# Side-chain swaps in a minibinder against a DUF1722 protein

The binder covered a largely helical surface of a DUF1722 domain-containing protein from Alkalihalobacterium, where positively charged arginines and lysines lay among aromatic side chains. All structures and binding effects described here were computed, and would need experiments to confirm them.

Target sequence: MENVKHLKVARRVAERIWAVNKYEIMAKGYDQYKEISKSFRLLDSFTRIEAVYFQINEILNLPYKKGAVITTLEHIWGYFKKKATSEEKEAFFQALEKCKLLDCVSFDNFPPEVIQCRNVLGRLLDQYPDSYLQVSRFLHPERSWDEVTVRNRRFVWKNGIVFIHEAE

Starting binder, 67 residues: ELFSKKDIEEFYPPNDPDFDKAFKKINKAGKKLKSGKITKKEFVDILFDNGFIGKELVESLLKKVEQ

Folding the sequences together gives this model.
Amino acid sequence: MENVKHLKVARRVAERIWAVNKYEIMAKGYDQYKEISKSFRLLDSFTRIEAVYFQINEILNLPYKKGAVITTLEHIWGYFKKKATSEEKEAFFQALEKCKLLDCVSFDNFPPEVIQCRNVLGRLLDQYPDSYLQVSRFLHPERSWDEVTVRNRRFVWKNGIVFIHEAE
Amino acid sequence: ELFSKKDIEEFYPPNDPDFDKAFKKINKAGKKLKSGKITKKEFVDILFDNGFIGKELVESLLKKVEQ
């Protein structure tokens, strides 16, 4: 691995990794989402890029908040609202209603009702492709949070430092 | 429109349900900045409040206002 030496490149990689994790962080809480968004306002040094890494890492280890998860599901549904059939809309909102009826207010792992609702969104994404959602960790939780591929180049954000992986 | 959708689609997904509302807001804010009705700080605050983050995006949009 080789350190990215240009501030502009490191900043753009951090912004792309943020974009991949945005909905995951939104599901942790709106306050958490807003705090990180503010940190990205002025990423004008490697020190600030390092600080944002640790902020994101800390937030990703928090439990999900039920209300934030529901809001995030509804937000992602908005990508499909104008394209979806009446049957697809009904399927999503039936699944969403089951999430709203959950007794727990926070959780470390998605309960079955949330997984079911996310699966409905996954099927919508298969039918109505969107490049932003296809890389979003909220819909693809097995992806590493601190890596991104940009123009066939793999970048890793590790311990606050952005690296480029050598080819293959 | 002062800004085009192509100016910002790299930084804000165009299929996001908030995109059109946010896009209209920043174009309106850009016109107000150009006419002197708001400050650069107020314009940048509007960008961040509507999800348009990133130093390169902010600089690009400010440059377009000044053209």
């Amino acid at each position: 691995m080789e350190n990215v030496k240009h501030l502009k490149v490191a900043r753009r990689v951090a912004e792309r990794i943020w974009a991949v994790n945005k909905y995951e962080i939104m599901a942790k809480g709106y306050d958490q989402y807003k705090e990180i968004s503010k940190s990205f306002r002025l990423l004008d040094s490697f020190t600030r890029i390092e600080a944002v890494y640790f902020q994101i890492n800390e937030i990703l280890n928090l439990p999900y908040k039920k209300g934030a998860v529901i809001t995030t599901l509804e937000h992602i549904w908005g990508y499909f609202k104008k394209k979806a059939t009446s049957e697809e809309k009904e399927a999503f909102f039936q699944a969403l209603e089951k999430c709203k009826l959950l007794d727990c207010v926070s959780f470390d792992n998605f309960p079955p009702e949330v997984i079911q609702c996310r699966n409905v969104l996954g099927r919508l994404l298969d039918q109505y492709p969107d490049s932003y959602l296809q890389v979003s960790r909220f819909l693809h939780p097995e992806r590493s949070w601190d890596e991104v591929t940009v123009r066939n180049r793999r970048f890793v954000w590790k311990n606050g430092i952005v690296f480029i992986h050598e080819a293959e | 429109e002062l800004f085009s959708k192509k100016d910002i689609e790299e930084f804000y997904p165009p299929n996001d349900p908030d995109f059109d509302k946010a896009f209209k807001k920043i174009n309106k804010a850009g016109k107000k900045l150009k006419s002197g009705k708001i400050t650069k700080k107020e314009f940048v605050d509007i960008l961040f409040d509507n999800g348009f983050i990133g130093k390169e995006l902010v600089e690009s949009l400010l440059k377009k206002v000044e053209q």

A binder loop running into helix 1 lay against the target's Tyr23, His75, Gly78, Tyr79 and Tyr132. Binder helices 2 and 3, with the loop between them, faced the target's Lys8, Arg11, Arg12, Trp18, Phe40 and Arg41. Each mutant was compared with its parent, the best design up to that point.

## 1. Lys55 to Trp

The first swap was Lys55 to Trp in binder helix 3, where the lysine had rested against the like-charged target Arg11. The predicted outcome for binding was a large improvement, and this mutant became the parent.

Trp55 packed against target Arg11 and Arg41, hydrogen-bonded to the backbone of target Phe40, and used its own backbone to bond with target Glu15. Binder Phe48 also gained contact with Phe40, while binder Glu56 lost target Lys8. The swap probably both relieved charge repulsion and supplied a broad ring, a good partner for arginines.

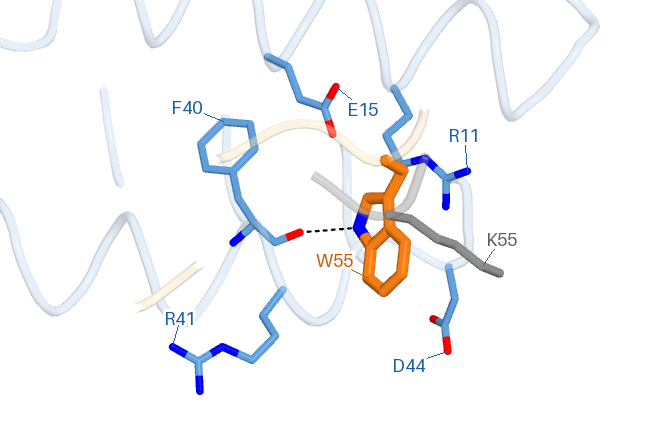
Lys55 to Trp, with the old side chain in gray, the new one in orange, and target residues including Arg11, Glu15, Phe40 and Arg41 in blue. Only one of the repeated predictions is pictured each time, with dashes for its possible hydrogen bonds; only those that persist from model to model count as bonds in the text.

## 2. Trp55 to Tyr

The new Trp55, lying against target Arg11 and Arg41, was swapped for Tyr. According to the model, this probably impaired recognition of the target, so tryptophan stayed.

Tyrosine kept Arg11 and hydrogen-bonded to the backbone of Arg41, but lost the packing against Arg41 and the bonds to target Glu15 and Phe40. Its smaller ring apparently could not reproduce tryptophan's fit.

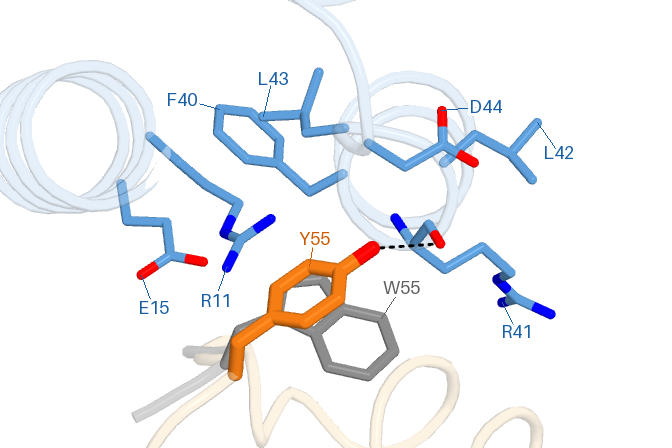
Trp55 to Tyr, with target residues including Arg11, Glu15, Phe40 and Arg41.

## 3. Pro17 to Tyr

Binder Pro17, in the loop before helix 1, sat against target His75, Gly78 and Tyr79. When it was swapped for Tyr, predicted binding worsened sharply, and proline was retained.

The mutant could not be placed reliably on the target, so its contacts were unknown. Proline is compact and restricts the backbone, and either property might have mattered.

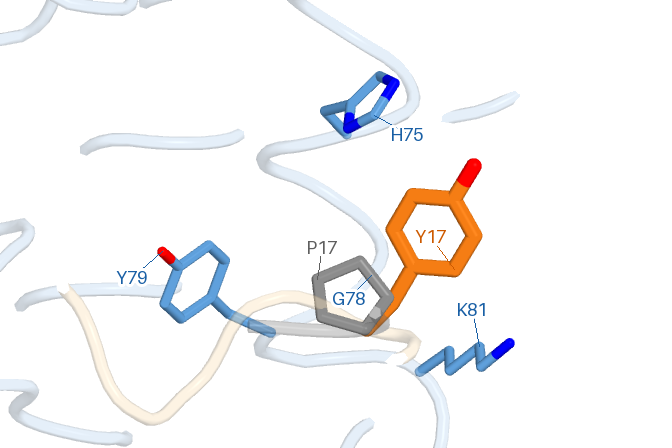
Pro17 to Tyr, with target His75, Gly78, Tyr79 and Lys81.

## 4. Trp55 to Met

Swapping binder Trp55 for Met replaced the ring that touched target Arg11, Phe40 and Arg41 with a flexible chain. This yielded a binder expected to grip the target less firmly than the parent, and it was dropped.

Methionine kept the Arg11 contact and the backbone bond to target Glu15, but engaged neither Arg41 nor Phe40. Being hydrophobic did not seem to be enough here.

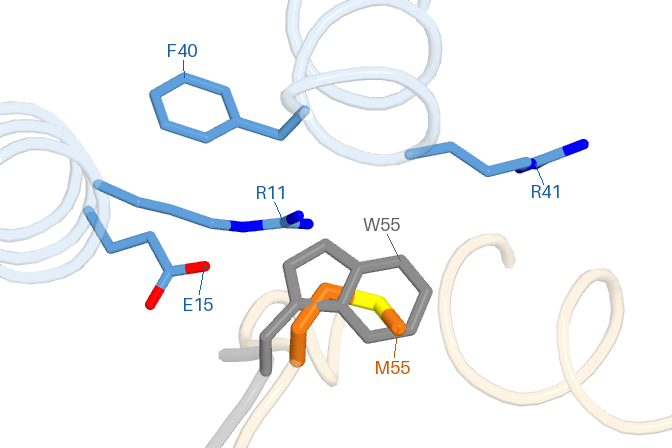
Trp55 to Met, with target Arg11, Glu15, Phe40 and Arg41.

## 5. Trp55 to Phe

Binder Trp55, with its arginine packing and its bond to the target Phe40 backbone, was next swapped for Phe. Against the parent, this mutant was predicted to be the weaker binder, so Trp55 remained.

Phenylalanine preserved the packing against target Arg11 and Arg41 and the backbone bond to target Glu15, but had no ring NH to donate to Phe40. That suggested the hydrogen bond mattered, although the ring was also smaller and binder Glu56 lost its packing against target Arg12.

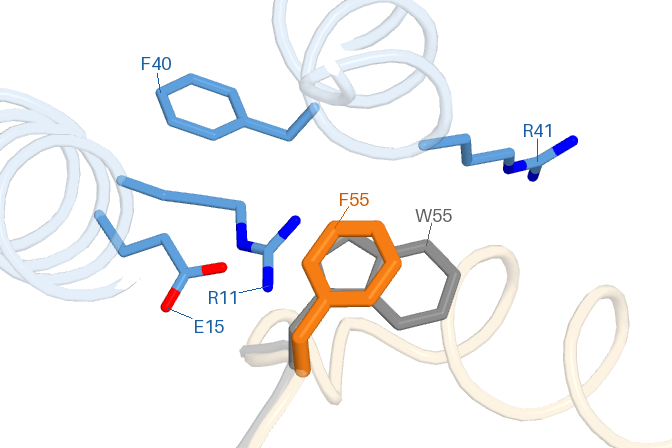
Trp55 to Phe, with target Arg11, Glu15, Phe40 and Arg41.

## 6. Asp45 to Glu

Asp45 in binder helix 2, which formed a salt bridge with target Arg41, was lengthened to Glu. The prediction marked this mutant as probably indistinguishable from the parent, and it was not adopted.

Glutamate lay against Arg41 without forming the bridge. Either the new packing compensated, or that bridge had contributed little.

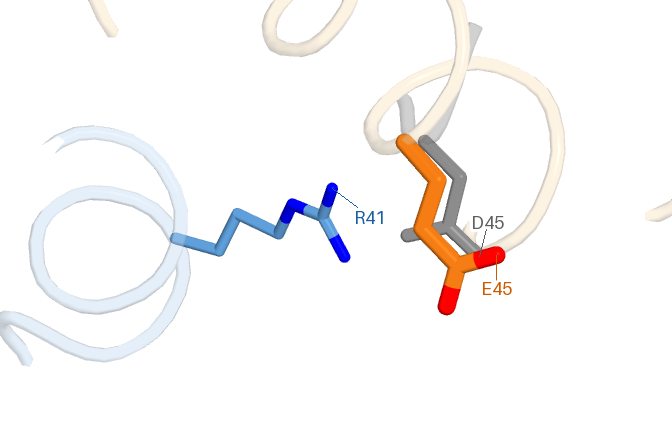
Asp45 to Glu, beside target Arg41.

## 7. Glu59 to Ser

In binder helix 3, Glu59, which paired with target Lys8, was swapped for Ser. The computed outcome was essentially no change in binding, and the parent stood.

Serine made no lasting contact with the target. Surface salt bridges often yield little because water already solvates both charges well, which may explain why this one was dispensable.

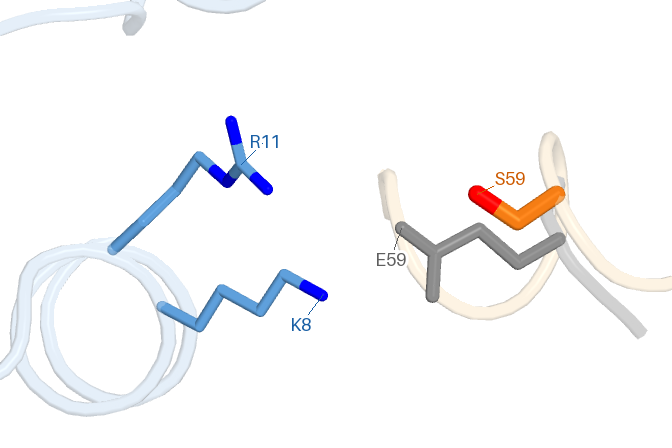
Glu59 to Ser, with target Lys8 and Arg11.

## 8. Asp16 to Glu

Binder loop residue Asp16 hydrogen-bonded to target Tyr23 and His75 and rested against His75 and Tyr79. In the model, swapping it for Glu probably weakened recognition, so aspartate was kept.

Glutamate held on to His75 and Tyr79 but lost the bond to Tyr23. Since the charge was unchanged, the extra methylene probably made for a poorer fit among these polar groups.

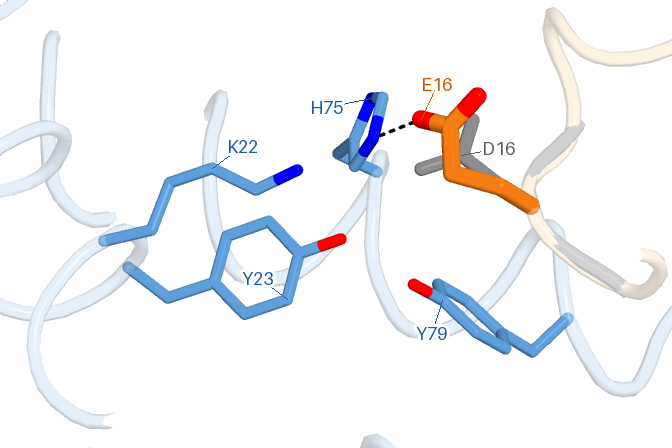
Asp16 to Glu, with target Lys22, Tyr23, His75 and Tyr79.

## 9. Glu56 to Lys

Glu56 in binder helix 3 lay against target Arg12 and formed a salt bridge with it. When a swap to Lys reversed its charge, predicted binding held, and the parent was left as it was.

Lysine gave up Arg12 and sat near the like-charged target Arg151. However, binder Glu10 gained a salt bridge with Arg12 and binder Phe11 packed against it, which may have offset the loss.

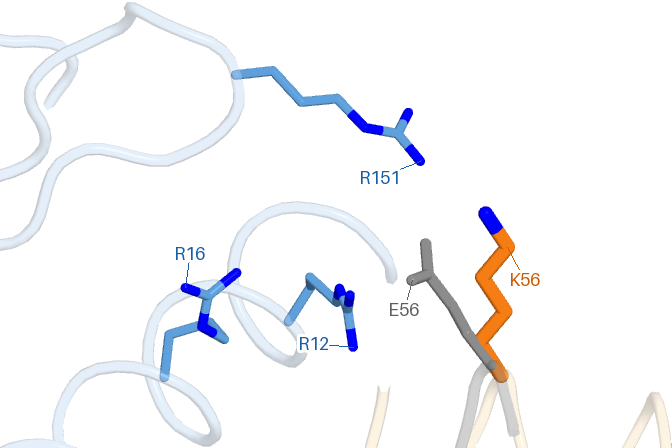
Glu56 to Lys, with target Arg12, Arg16 and Arg151.

## 10. Asn15 to Glu

Binder loop residue Asn15 touched target Tyr79 and hydrogen-bonded to target Asp130. Swapping it for Glu gave a binder expected to grip about as firmly as the parent, and the swap was not carried forward.

Glutamate stayed against Tyr79 and traded the Asp130 bond for a salt bridge with target Lys83, while binder Asp18 gained contact with target His75. The exchange appeared roughly even.

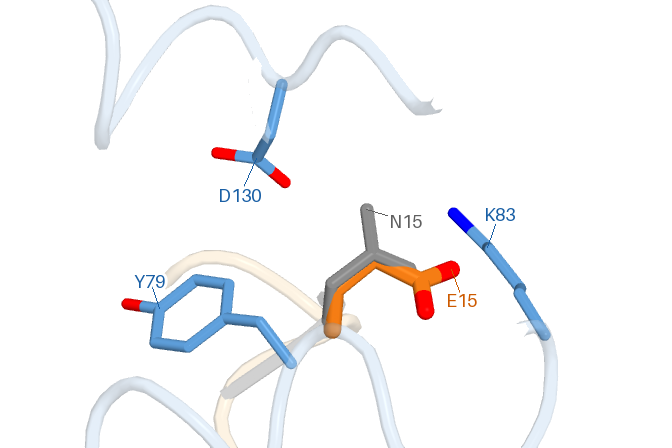
Asn15 to Glu, with target Tyr79, Lys83 and Asp130.

## 11. Ile53 to Met

Binder Ile53, in the loop between helices 2 and 3, nestled against target Trp18, Ser37 and Phe40. Compared with the parent, the Met mutant was predicted to be an equally good binder, and isoleucine stayed.

Methionine touched the same residues, suggesting that this largely aromatic patch accepted either a branched or an unbranched hydrophobic chain.

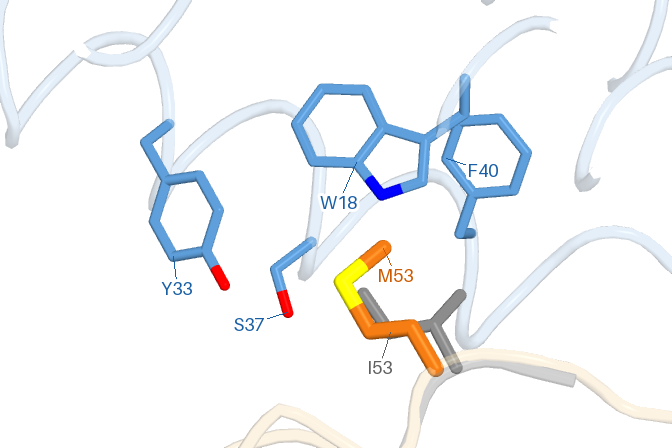
Ile53 to Met, with target Trp18, Tyr33, Ser37 and Phe40.

## 12. Pro17 to Ala

Binder Pro17, seated against target His75, Gly78 and Tyr79, was now swapped for Ala. The calculation flagged this mutant as probably far looser than the parent, and it was discarded.

No dependable bound arrangement emerged. Because small alanine had fared poorly just as large tyrosine had, crowding alone was an unlikely explanation, and the loss of the proline ring a likelier one.

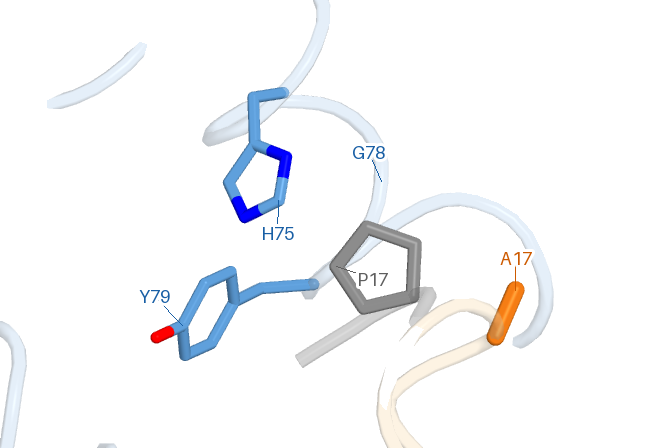
Pro17 to Ala, laid onto the earlier design's pose, with target His75, Gly78 and Tyr79.

## 13. Ile26 to Leu

Ile26 in binder helix 1, which had no persistent contact with the target, was swapped for Leu. The predicted result was an improvement, and the new parent carried Leu26 along with Trp55.

Leucine made no regular target contact either, and binder Glu56 lost its packing against target Arg12, so the contacts did not explain the gain. Leucine's greater preference for helices, or better packing within the binder, might have helped.

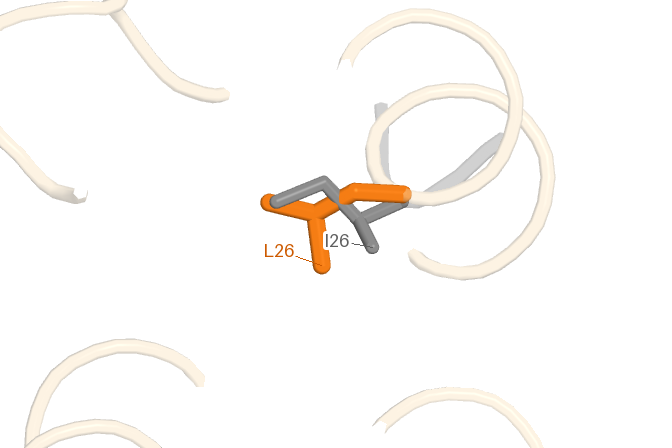
Ile26 to Leu, with no target residue close enough to be drawn.

## 14. Pro13 to Asp

Binder loop residue Pro13, which lay against target Tyr79 and Tyr132, was swapped for Asp. By the model's estimate, this probably enhanced recognition, and Asp13 joined Leu26 and Trp55 in the parent.

Aspartate still touched both tyrosines, despite sitting near the like-charged target Asp130. The backbones of binder Glu9 and Glu10 gained hydrogen bonds to Tyr132, and Glu10 paired with target Arg151, although binder Asp16 lost its packing against target His75. Removing proline's constraint may have let the loop settle more favorably.

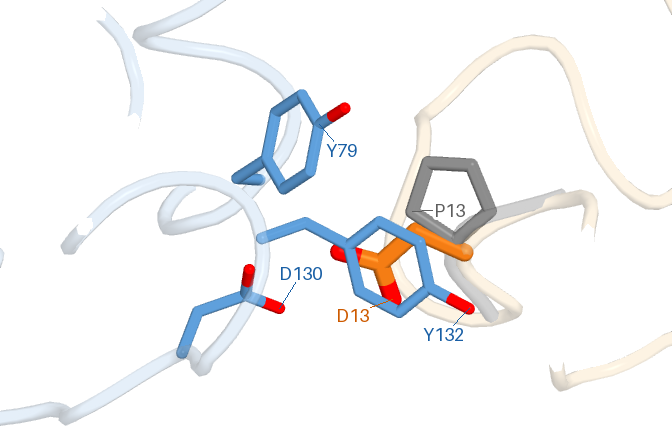
Pro13 to Asp, with target Tyr79, Asp130 and Tyr132.

## 15. Asp16 to Glu

In this parent, binder Asp16 hydrogen-bonded to target Tyr23, His75 and Tyr79 and packed against Tyr79. When the swap to Glu was repeated, predicted binding worsened, and aspartate again stayed.

Glutamate kept these contacts, but its neighbors lost some of theirs: binder Glu10 its bridge to target Arg12, binder Asp13 its packing against Tyr79, and binder Asp18 its packing against His75. In both parents, the longer side chain seemed to fit only at some other contact's expense.

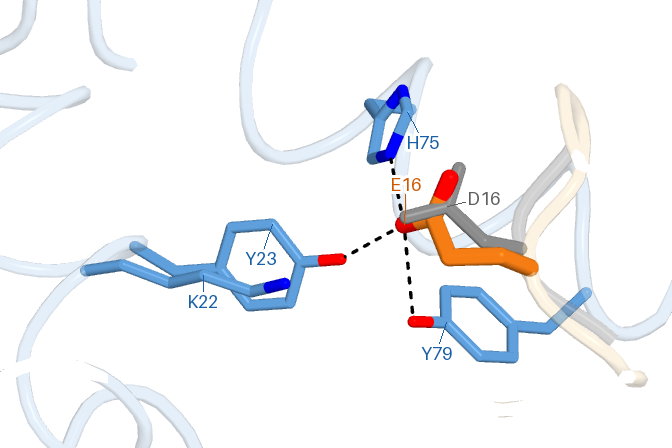
Asp16 to Glu, with target Lys22, Tyr23, His75 and Tyr79.

## 16. Pro17 to Ala

Binder Pro17 still rested against target His75, Gly78 and Tyr79 when the Ala swap was repeated. It produced a binder expected to grip far less firmly than the parent, so proline remained.

This time the mutant could be placed, and alanine touched only Gly78. Binder Phe11 lost target Arg12, while binder Glu10 gained a bridge to target Arg16. Proline probably supplied both a close fit against the aromatic residues and the loop shape that presented it.

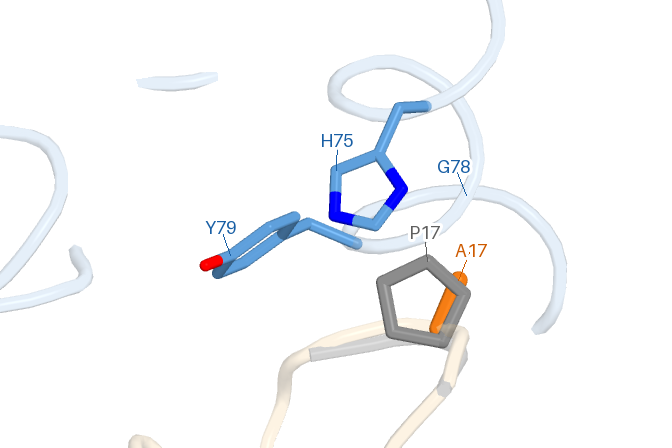
Pro17 to Ala, with target His75, Gly78 and Tyr79.

## 17. Gly54 to Ala

Binder Gly54, in the loop before helix 3, only grazed target Glu15. Set against the parent, the Ala mutant was predicted to bind about equally well, and it was not adopted.

Alanine also just brushed Glu15, so its methyl group apparently added little. Binder Glu10 switched its bridge from target Arg12 to Arg16, and binder Phe11 left Arg12, at no evident net cost.

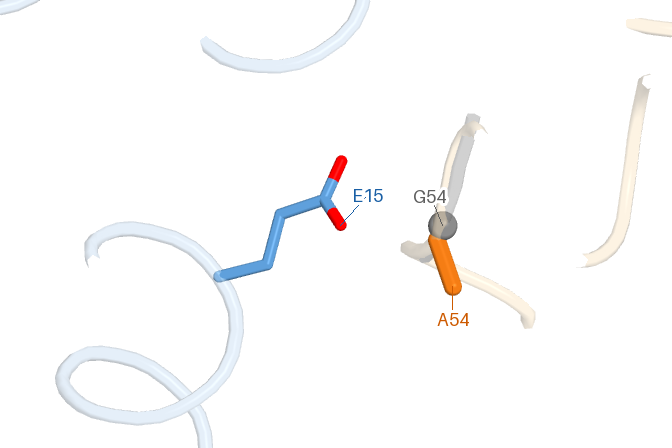
Gly54 to Ala, beside target Glu15.

## The final design and what the target wanted

The best design was mutant 14, which combined Lys55 to Trp, Ile26 to Leu and Pro13 to Asp. It was predicted to bind far better than the starting design, and its interface was modelled with confidence.

Final sequence: ELFSKKDIEEFYDPNDPDFDKAFKKLNKAGKKLKSGKITKKEFVDILFDNGFIGWELVESLLKKVEQ

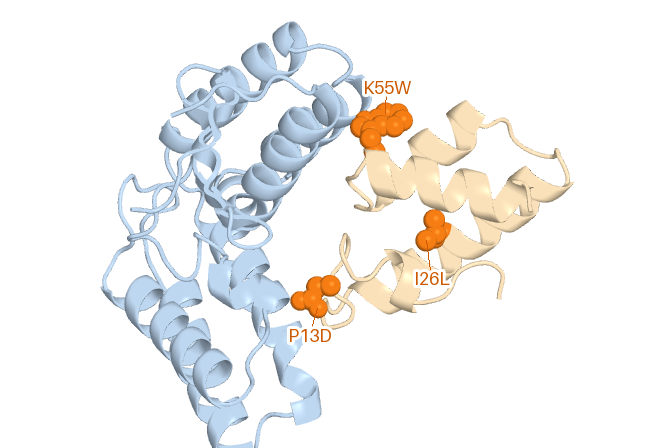
The whole final complex, with the target in pale blue, the binder in pale orange, and side chains that differ from the start as orange spheres.

The predictions favored an interface carried by binder positions 55, 17 and 16. Position 55 was best served by tryptophan, which could lie against target Arg11 and Arg41 while bonding to the Phe40 backbone. Position 17 called for proline against target His75, Gly78 and Tyr79, and position 16 for a short aspartate among target Tyr23, His75 and Tyr79. Aspartate at binder position 13 and leucine at 26 were also favored, perhaps through the binder's own shape.

Methionine was tolerated at binder position 53, as were individual swaps that removed salt bridges at 45, 56 and 59. The predictions argued against lysine or the smaller tyrosine, phenylalanine and methionine in place of Trp55, against lengthening Asp16, and strongly against replacing Pro17.